The target is the protein with UniProt accession A7TQS6.

Target sequence: MNEDGSVCNKILIAFQDNDQIANLKESVLGEVFRLDKANTNHDENIIKGLTWSTKYYEVRYDLYVDTFDDFEEWCKDLISSEYDDLREVLSGIIVIDSYTMEKDKIDQNKLLGQLGSVLQDKFFVFMNTNKDISQDVIDELNDDNSMQLTSDSGNSVEIINYHNVSNLKLNQYNEKIGFERVREIIDTCEWSGGHRVQTVEAKADSTDVDLESVFNRLKEARLKYLEIEDEDEREQFALEISNEFAEFLQ

Starting minibinder sequence: MSTEELMEELQRLYEEAMSTDDPEKFRELLERMLELAQEAMEQVPEGLSEEERERYRRAMERLIRLIQRAIDAVDNGDLRRARRILYWIELLMELYHRLF

A model of the two together, with the target as the first chain:
């Protein structure tokens, strides 16, 4: 629970149970949440009192670590109306599993769509461990999902490759991929109870801006950045946004 | 027993259930949790508005159903599913404290 009495922010991360689960836990928890190996090695499935920090804010959250054998069964439980209250307390969900393009597994994409409908303002990341799915294919899948989810006012479901087979930092649209993209999604999610980061020198009477307003501006800037096709204009826009927030938070 | 006392005892039983490897003890703890949740549903706190009373009843009904499903999972030999349901209950615990 937050010190102000509101429900503490919570993230659920769930791993498909396979021979690589220990390595996947170490890698994902370390890269996304900055947790050391001791925190990923034993019976603790609930890690409380974590801090998510960015240049602009800090928030407190709890991390819930789950495992499952079958994504469809796990997902159907999560979607059911009996878990409405559970979904309400989450800020977002990350699943680590192998995505498949086979016809007899086409239900996986339908399940992701159903999740998007019930999660609406919560993020959902499917971290794909299947090395055979290229980044271009992931980009097309996410484009298709965004079109469908936008019509339902949900826009939170994203598939992200765990493996960087092509050893690139950006996709074909100059967007972040991999762990950096996961962290970017968490940076911009809807938290409660966040605290604006400021320095003594930057605090001069510019502290009236609430944290929700900063999050919304970051979201808007990200969307506009993605719409810019020219690389030089995109870089200039990113520099302008960085300078704006640096002045505000100095 | 007050709602606050019921929730504290439920938390203690939850923690004990999560720490035991003994399936029979685990099931026993789930049964005790079920009894407390049923008691909490019958002892709706005084002073709640009609809307708050309905939210309380729905929350307790969901808790009871989740505990029942966990017990059913144990009876079917699926301890992993039973433990997963307890994770969902933990996620709800702060919500219940806010309501009561």
């Amino acid at each position: 629970m937050n010190e102000d009495g509101s429900v503490c922010n919570k993230i659920l991360i769930a791993f498909q149970d396979n021979d690589q689960i220990a390595n996947l836990k170490e890698s994902v928890l370390g890269e996304v949440f900055r947790l050391d190996k001791a925190n990923t090695n034993h019976d603790e499935n609930i890690i409380k009192g974590l801090t998510w920090s960015t240049k602009y804010y800090e928030v407190r959250y709890d991390l819930y670590v789950d495992t499952f054998d079958d994504f469809e069964e796990w997902c159907k439980d999560l979607i059911s109306s009996e878990y409405d209250d559970l979904r309400e307390v989450l800020s977002g969900i990350i699943v680590i599993d192998s995505y498949t393009m086979e016809k007899d597994k086409i239900d996986q994409n339908k399940l992701l769509g159903q999740l998007g409908s019930v999660l609406q303002d919560k993020f959902f990341v499917f971290m794909n461990t299947n090395k055979d799915i290229s980044q271009d294919v992931i980009d097309e899948l996410n484009d298709d999902n965004s079109m469908q989810l936008t019509s339902d006012s949900g826009n939170s479901v994203e598939i992200i490759n765990y493996h960087n087979v092509s050893n690139l930092k950006l996709n074909q649209y100059n967007e972040k991929i991999g762990f950096e993209r996961v962290r970017e999604i968490i940076d911009t999610c809807e938290w409660s109870g966040g605290h604006r980061v400021q320095t003594v020198e930057a605090k001069a009477d510019s502290t009236d801006v609430d944290l929700e307003s900063v999050f919304n501006r970051l979201k808007e800037a990200r969307l506009k950045y993605l719409e810019i096709e020219d690389e030089d204009e995109r870089e200039q826009f990113a520099l302008e946004i960085s300078n704006e927030f640096a002045e505000f938070l100095q | 027993m007050s709602t606050e006392e019921l929730m504290e005892e439920l938390q203690r039983l939850y923690e004990e259930a999560m720490s035991t490897d003994d399936p029979e003890k685990f099931r026993e703890l789930l049964e005790r949790m079920l009894e407390l949740a049923q008691e909490a549903m019958e002892q709706v706190p005084e002073g709640l508005s009609e809307e708050e009373r309905e939210r309380y009843r729905r929350a307790m009904e969901r808790l009871i159903r989740l505990i029942q499903r966990a017990i059913d999972a144990v009876d079917n030999g699926d301890l992993r599913r039973a433990r997963r349901i307890l994770y969902w209950i933990e996620l709800l615990m702060e919500l219940y404290h806010r309501l009561f």

Every structure and binding effect described here is computed rather than measured.

## Variant 1

The mutation p.Met18Tyr alters helix 1 of the starting binder, whose placement is too uncertain to assign contacts. Predicted affinity is about the same, so the start remains the current lead. Tyr18 lies against target Asn45 and Ile46, hydrogen-bonding to their backbones and to Glu44, without evident benefit.

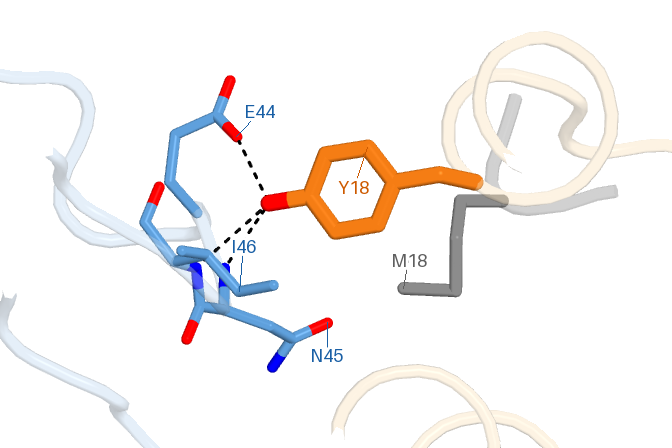
Binder p.Met18Tyr beside target Glu44, Asn45 and Ile46, with the old side chain gray, the new one orange and target residues blue. Only one of the repeated predictions is pictured each time, with dashes for its possible hydrogen bonds; some don't hold up in repeat predictions, and the text doesn't count them.

## Variant 2

Helix 3, likewise without reliable starting contacts, receives p.Leu66Met and p.Arg69Phe. The pair is expected to enhance affinity greatly, and this variant becomes the current lead. Met66 rests on target Tyr83, and Phe69 on target Glu82. This packing may anchor the helix, though neither mutation can be credited alone.

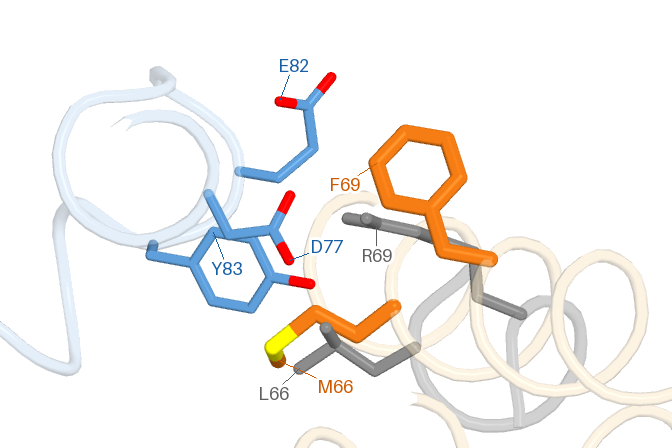
Binder p.Arg69Phe and p.Leu66Met near target Asp77, Glu82 and Tyr83.

## Variant 3

Loop mutation p.Asp78Arg joins p.Ile85Tyr and p.Arg98Thr in helix 4. Asp78 sits near the like-charged target Glu73, Ile85 grazes target Tyr83, and Arg98 lies along the target's N-terminus, hydrogen-bonding to the Gly5 and Ser6 backbone. The variant comes out far behind in the prediction and is discarded. It has no dependable placement, possibly because threonine cannot match arginine's reach, although the other mutations may contribute.

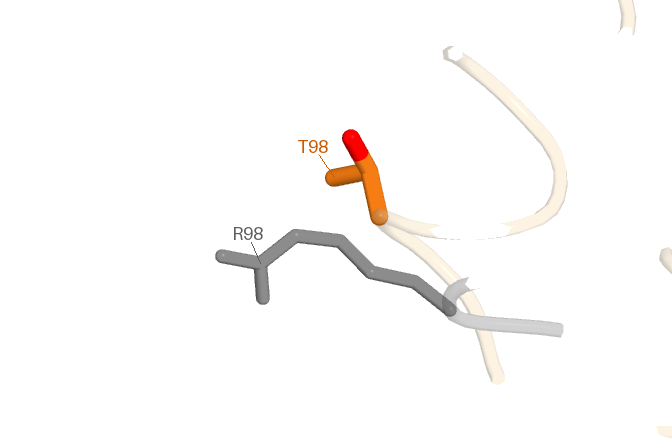
Binder p.Arg98Thr, with the old binder overlaid on the new pose and no target residue close enough to draw.

## Variant 4

Here p.Met18Arg, p.Arg65Lys and p.Leu95Ile alter helices 1, 3 and 4. Met18 has no stable partner, Arg65 forms a salt bridge with target Glu82, and Leu95 touches target Val7, Asp85 and Val89. The combination is expected to reduce affinity sharply and is dropped. Lys65 keeps the bridge, Arg18 bonds to the target Asp43 backbone, and Ile95 meets target Leu86 and Val89. Binder Arg62 also loses packing, but the cause of the decline is unresolved.

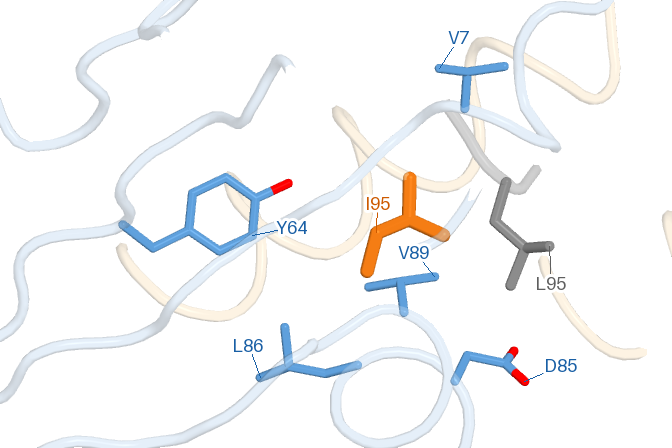
Binder p.Leu95Ile among target Val7, Asp85, Leu86 and Val89.

## Variant 5

This variant combines p.Arg65Lys, facing target Glu82, with p.Tyr87Met in helix 4. Tyr87 covers target Asn45, Ile46 and Tyr64 through Asp66, hydrogen-bonding to the Asn45 and Val65 backbone. The prediction is level, and the current lead stays. Lys65 retains the salt bridge and Met87 most of the packing, suggesting that tyrosine's hydrogen bonds are dispensable or offset by new salt bridges elsewhere.

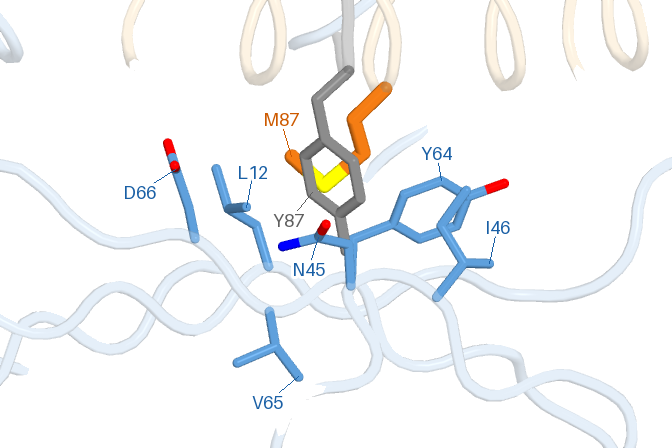
Binder p.Tyr87Met with target Asn45, Ile46, Tyr64 and Asp66.

## Variant 6

In helix 4, p.Glu94Asp shortens a residue that touches target Val7 and Cys8, pairs with Lys10 and lies near Asp62. Expected affinity hardly moves, and the mutation is not kept. Asp94 preserves the Lys10 salt bridge and a hydrogen bond to the Cys8 backbone, so charge may matter more than length.

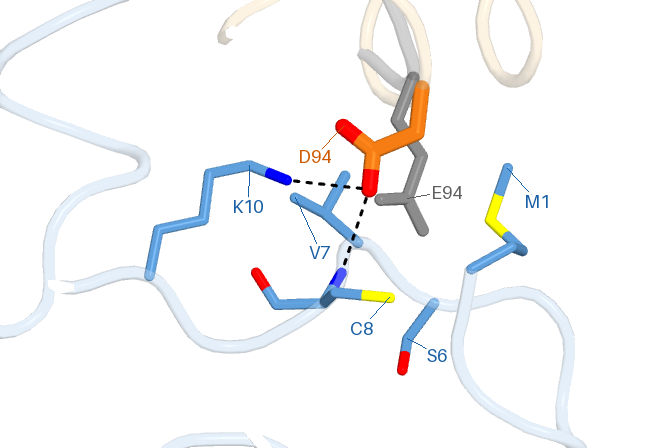
Binder p.Glu94Asp near target Val7, Cys8 and Lys10.

## Variant 7

The mutation p.Leu91Ile reshapes a helix 4 side chain lying against target Lys10, Tyr64, Leu86 and Leu90. It comes out ahead in the prediction and enters the current lead. Ile91 contacts only Tyr64 and Leu86 in this model. Branching nearer the backbone may fit this largely hydrophobic surface better, but the contacts alone do not explain the gain.

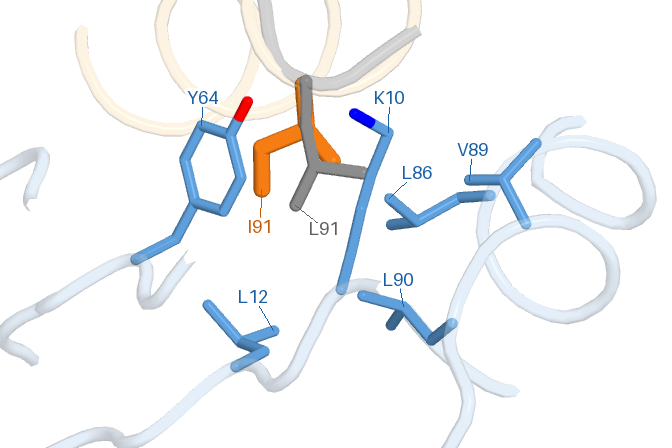
Binder p.Leu91Ile among target Lys10, Tyr64, Leu86 and Leu90.

## Variant 8

Next, p.Met66Phe accompanies p.Tyr87Met. Met66 touches target Tyr83, while Tyr87 occupies the patch around target Ile46 and Tyr64. Together they are expected to enhance affinity, and both are carried forward. Phe66 spans target Glu82, Tyr83 and Leu86, while Met87 again keeps most of the packing without the hydrogen bonds. Given the neutral variant 5, the broad ring at 66 is a plausible contributor, though it is not tested alone.

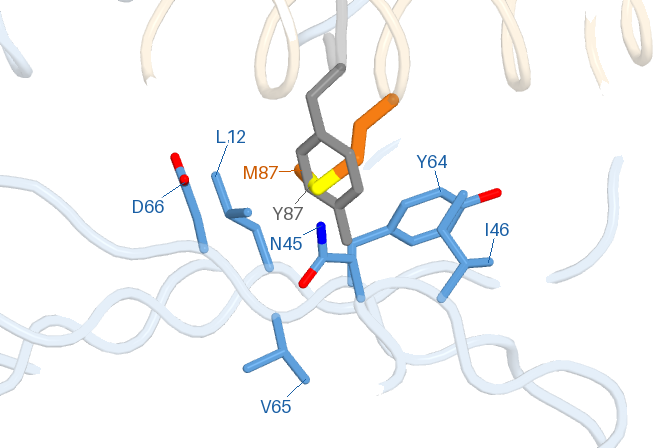
Binder p.Tyr87Met beside target Asn45, Ile46, Tyr64 and Asp66.

## Variant 9

The mutations p.Met18Tyr and p.Leu95Ile replace a methionine skimming target Ile46 and a leucine touching target Val7 and Val89. Predicted affinity holds steady, and neither is retained. Tyr18 hydrogen-bonds to target Asn45, and Ile95 keeps both valines while adding target Asp85. Isoleucine thus seems tolerable here, making it a less likely sole cause of variant 4's decline.

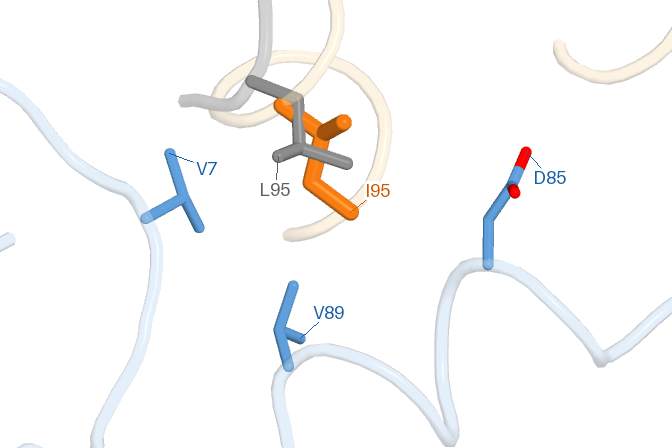
Binder p.Leu95Ile with target Val7, Asp85 and Val89.

## Variant 10

Helix 1 mutation p.Tyr14Phe comes with the reversion p.Ile91Leu. Tyr14 brushes target Ile46, and Ile91 now touches target Lys10, Tyr64 and Leu86. The variant roughly ties in the prediction, leaving the current lead in place. Phe14 has no lasting contact, while Leu91 keeps isoleucine's partners and adds target Val89. Isoleucine's earlier advantage may therefore depend on the surrounding sequence.

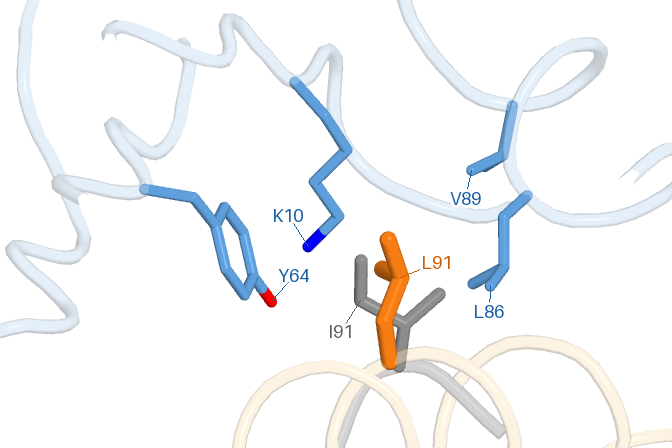
Binder p.Ile91Leu among target Lys10, Tyr64, Leu86 and Val89.

## Variant 11

This variant carries p.Phe66Leu, p.Phe69Arg and, in helix 4, p.Arg80Lys. The phenylalanines together cover target Glu82, Tyr83 and Leu86, while Arg80 forms salt bridges with target Asp17 and Asp69. A large reduction in affinity is expected, so the set is rejected. Lys80 keeps those bridges, Arg69 pairs with Glu82 and hydrogen-bonds to Tyr83, and Leu66 reaches only Tyr83. Reduced hydrophobic coverage at 66 is one possible explanation.

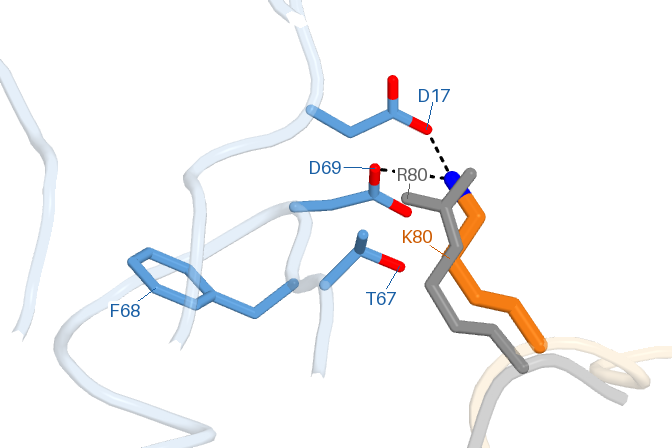
Binder p.Arg80Lys near target Asp17, Thr67, Phe68 and Asp69.

## Variant 12

In helix 3, p.Glu52Leu changes a residue with no regular target contact, and p.Phe69Arg replaces the ring on target Glu82. Modelled affinity is essentially unchanged, and neither is adopted. Leu52 finds no partner, while Arg69 both rests against Glu82 and pairs with its charge. Position 69 apparently accepts either chemistry, which points toward position 66 in variant 11.

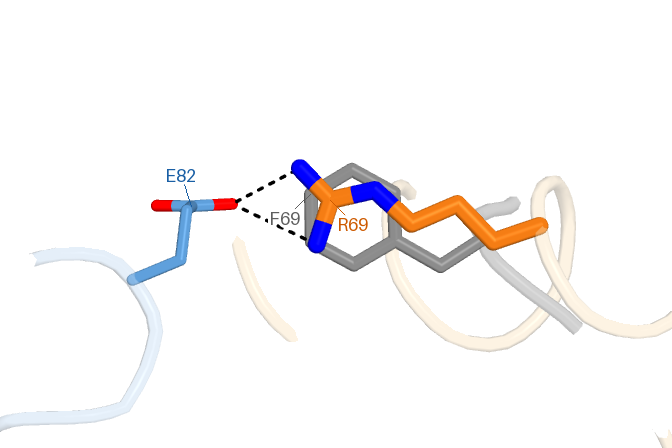
Binder p.Phe69Arg beside target Glu82.

## Variant 13

The mutation p.Leu92Ile alters a helix 4 contact with target Leu86. In the prediction it comes out ahead, giving a new current lead. Ile92 still touches Leu86, while binder Trp88 gains target Leu90 and binder Ile91 leaves Leu86. The benefit may be indirect, arising as neighboring side chains settle differently.

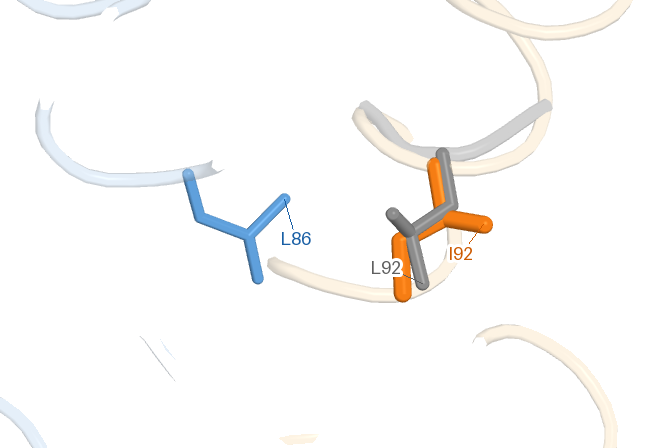
Binder p.Leu92Ile beside target Leu86.

## Variant 14

Helix 4 receives p.Arg81Asn and p.Trp88Ile. Arg81 forms a salt bridge with target Asp77, and Trp88 nestles among target Leu12, Leu78, Tyr83, Leu86 and Leu90. These mutations are expected to reduce affinity greatly and are discarded. Asn81 hydrogen-bonds to Tyr83, which is also Ile88's only partner. The binder shifts, and its Phe66 and Phe69 lose contacts. Isoleucine probably underfills the hydrophobic pocket, though the lost bridge may matter too.

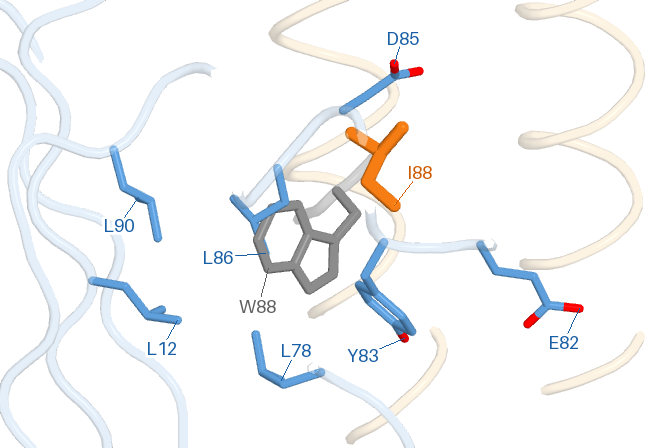
Binder p.Trp88Ile with target Leu12, Leu78, Tyr83, Leu86 and Leu90.

## Variant 15

The mutation p.Pro45Glu changes a binder loop residue with no persistent target contact. It falls far behind in the prediction, so proline stays. Glu45 also lacks a partner, yet binder Phe66 loses target Leu86 and binder Met87 loses target Ile46. Local contacts offer no explanation, but proline's rigidity may help position the helices.

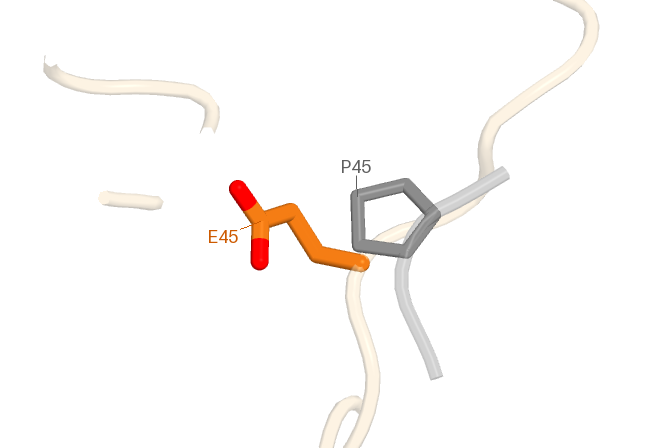
Binder p.Pro45Glu, with no target residue close enough to draw.

## Variant 16

Now p.Ile91Leu is tested alone, where Ile91 touches target Lys10, Tyr64 and Val89. It is expected to reduce affinity and is not kept. Leu91 meets only target Leu86, and binder Trp88, Glu90 and Leu95 each lose some packing. Isoleucine seems to support its neighbors better in this background, although variant 10 shows no such preference.

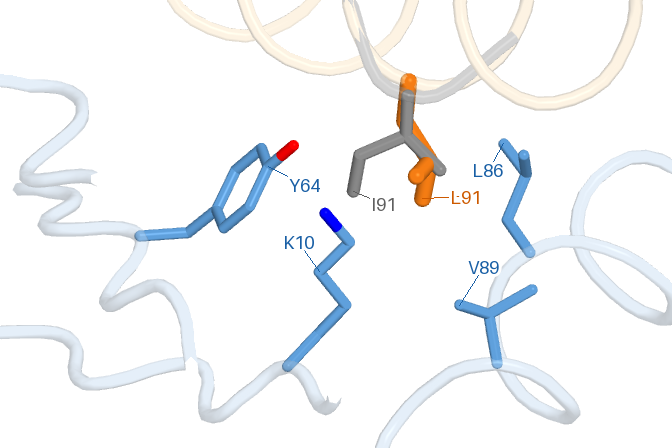
Binder p.Ile91Leu near target Lys10, Tyr64, Leu86 and Val89.

## Variant 17

The mutations p.Tyr14Trp and p.Ile85Tyr enlarge residues that graze target Ile46 and Tyr83, respectively. Predicted affinity is similar, and the current lead stands. Trp14 rests on Ile46, while Tyr85 only brushes target Asp77 and Tyr83. Both positions may be too peripheral for extra bulk to help.

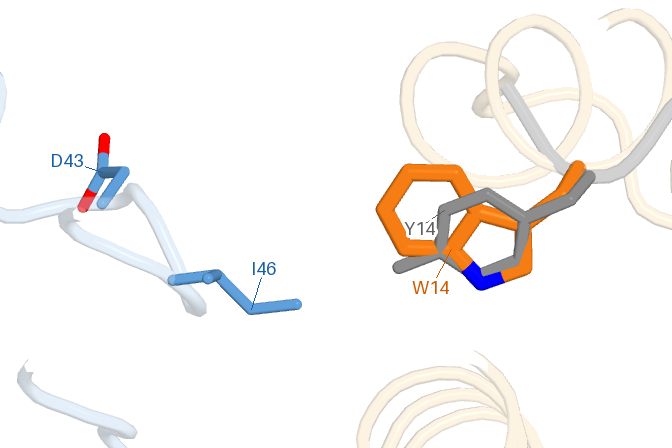
Binder p.Tyr14Trp beside target Asp43 and Ile46.

## The final design

Variant 13 is the best design, far ahead of the start in the prediction and with a confidently modelled interface. Relative to the start, it carries p.Leu66Phe, p.Arg69Phe, p.Tyr87Met, p.Leu91Ile and p.Leu92Ile.

Final sequence: MSTEELMEELQRLYEEAMSTDDPEKFRELLERMLELAQEAMEQVPEGLSEEERERYRRAMERLIRFIQFAIDAVDNGDLRRARRILMWIEIIMELYHRLF

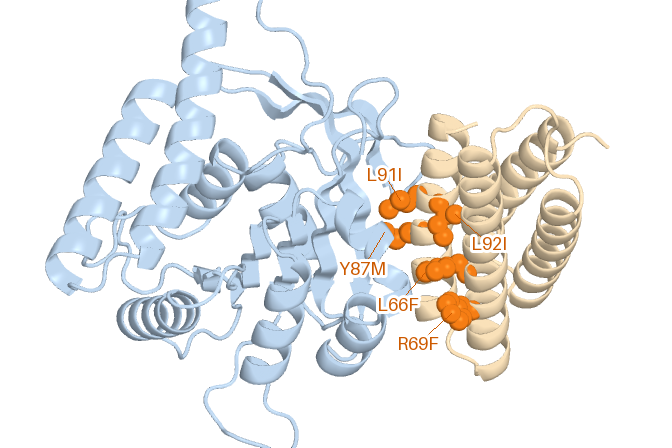
The final complex, with the target pale blue, the binder pale orange and side chains that differ from the start as orange spheres.

The predictions favor a hydrophobic center on binder helix 4. A large aromatic residue, Trp88, sits among the target's leucines, supported by Ile91 on target Tyr64 and Val89 and Ile92 on target Leu86. Position 87 appears to accept methionine or tyrosine, and 95 leucine or isoleucine. On helix 3, the favored designs place Phe66 across target Tyr83 and Leu86, with phenylalanine or arginine at 69 facing target Glu82.

Around this center, the favored models match charges. Binder Arg62, Arg80, Arg81 and Arg84 meet target aspartates, binder Glu90 and Glu94 meet target lysines, and binder Arg98 reaches the target's N-terminal backbone. The predictions argue against replacing binder Pro45 and, less certainly because those mutations come in groups, against smaller side chains at 66, 81, 88 and 98. Added aromatic bulk at 14, 18 or 85 brings no evident predicted gain.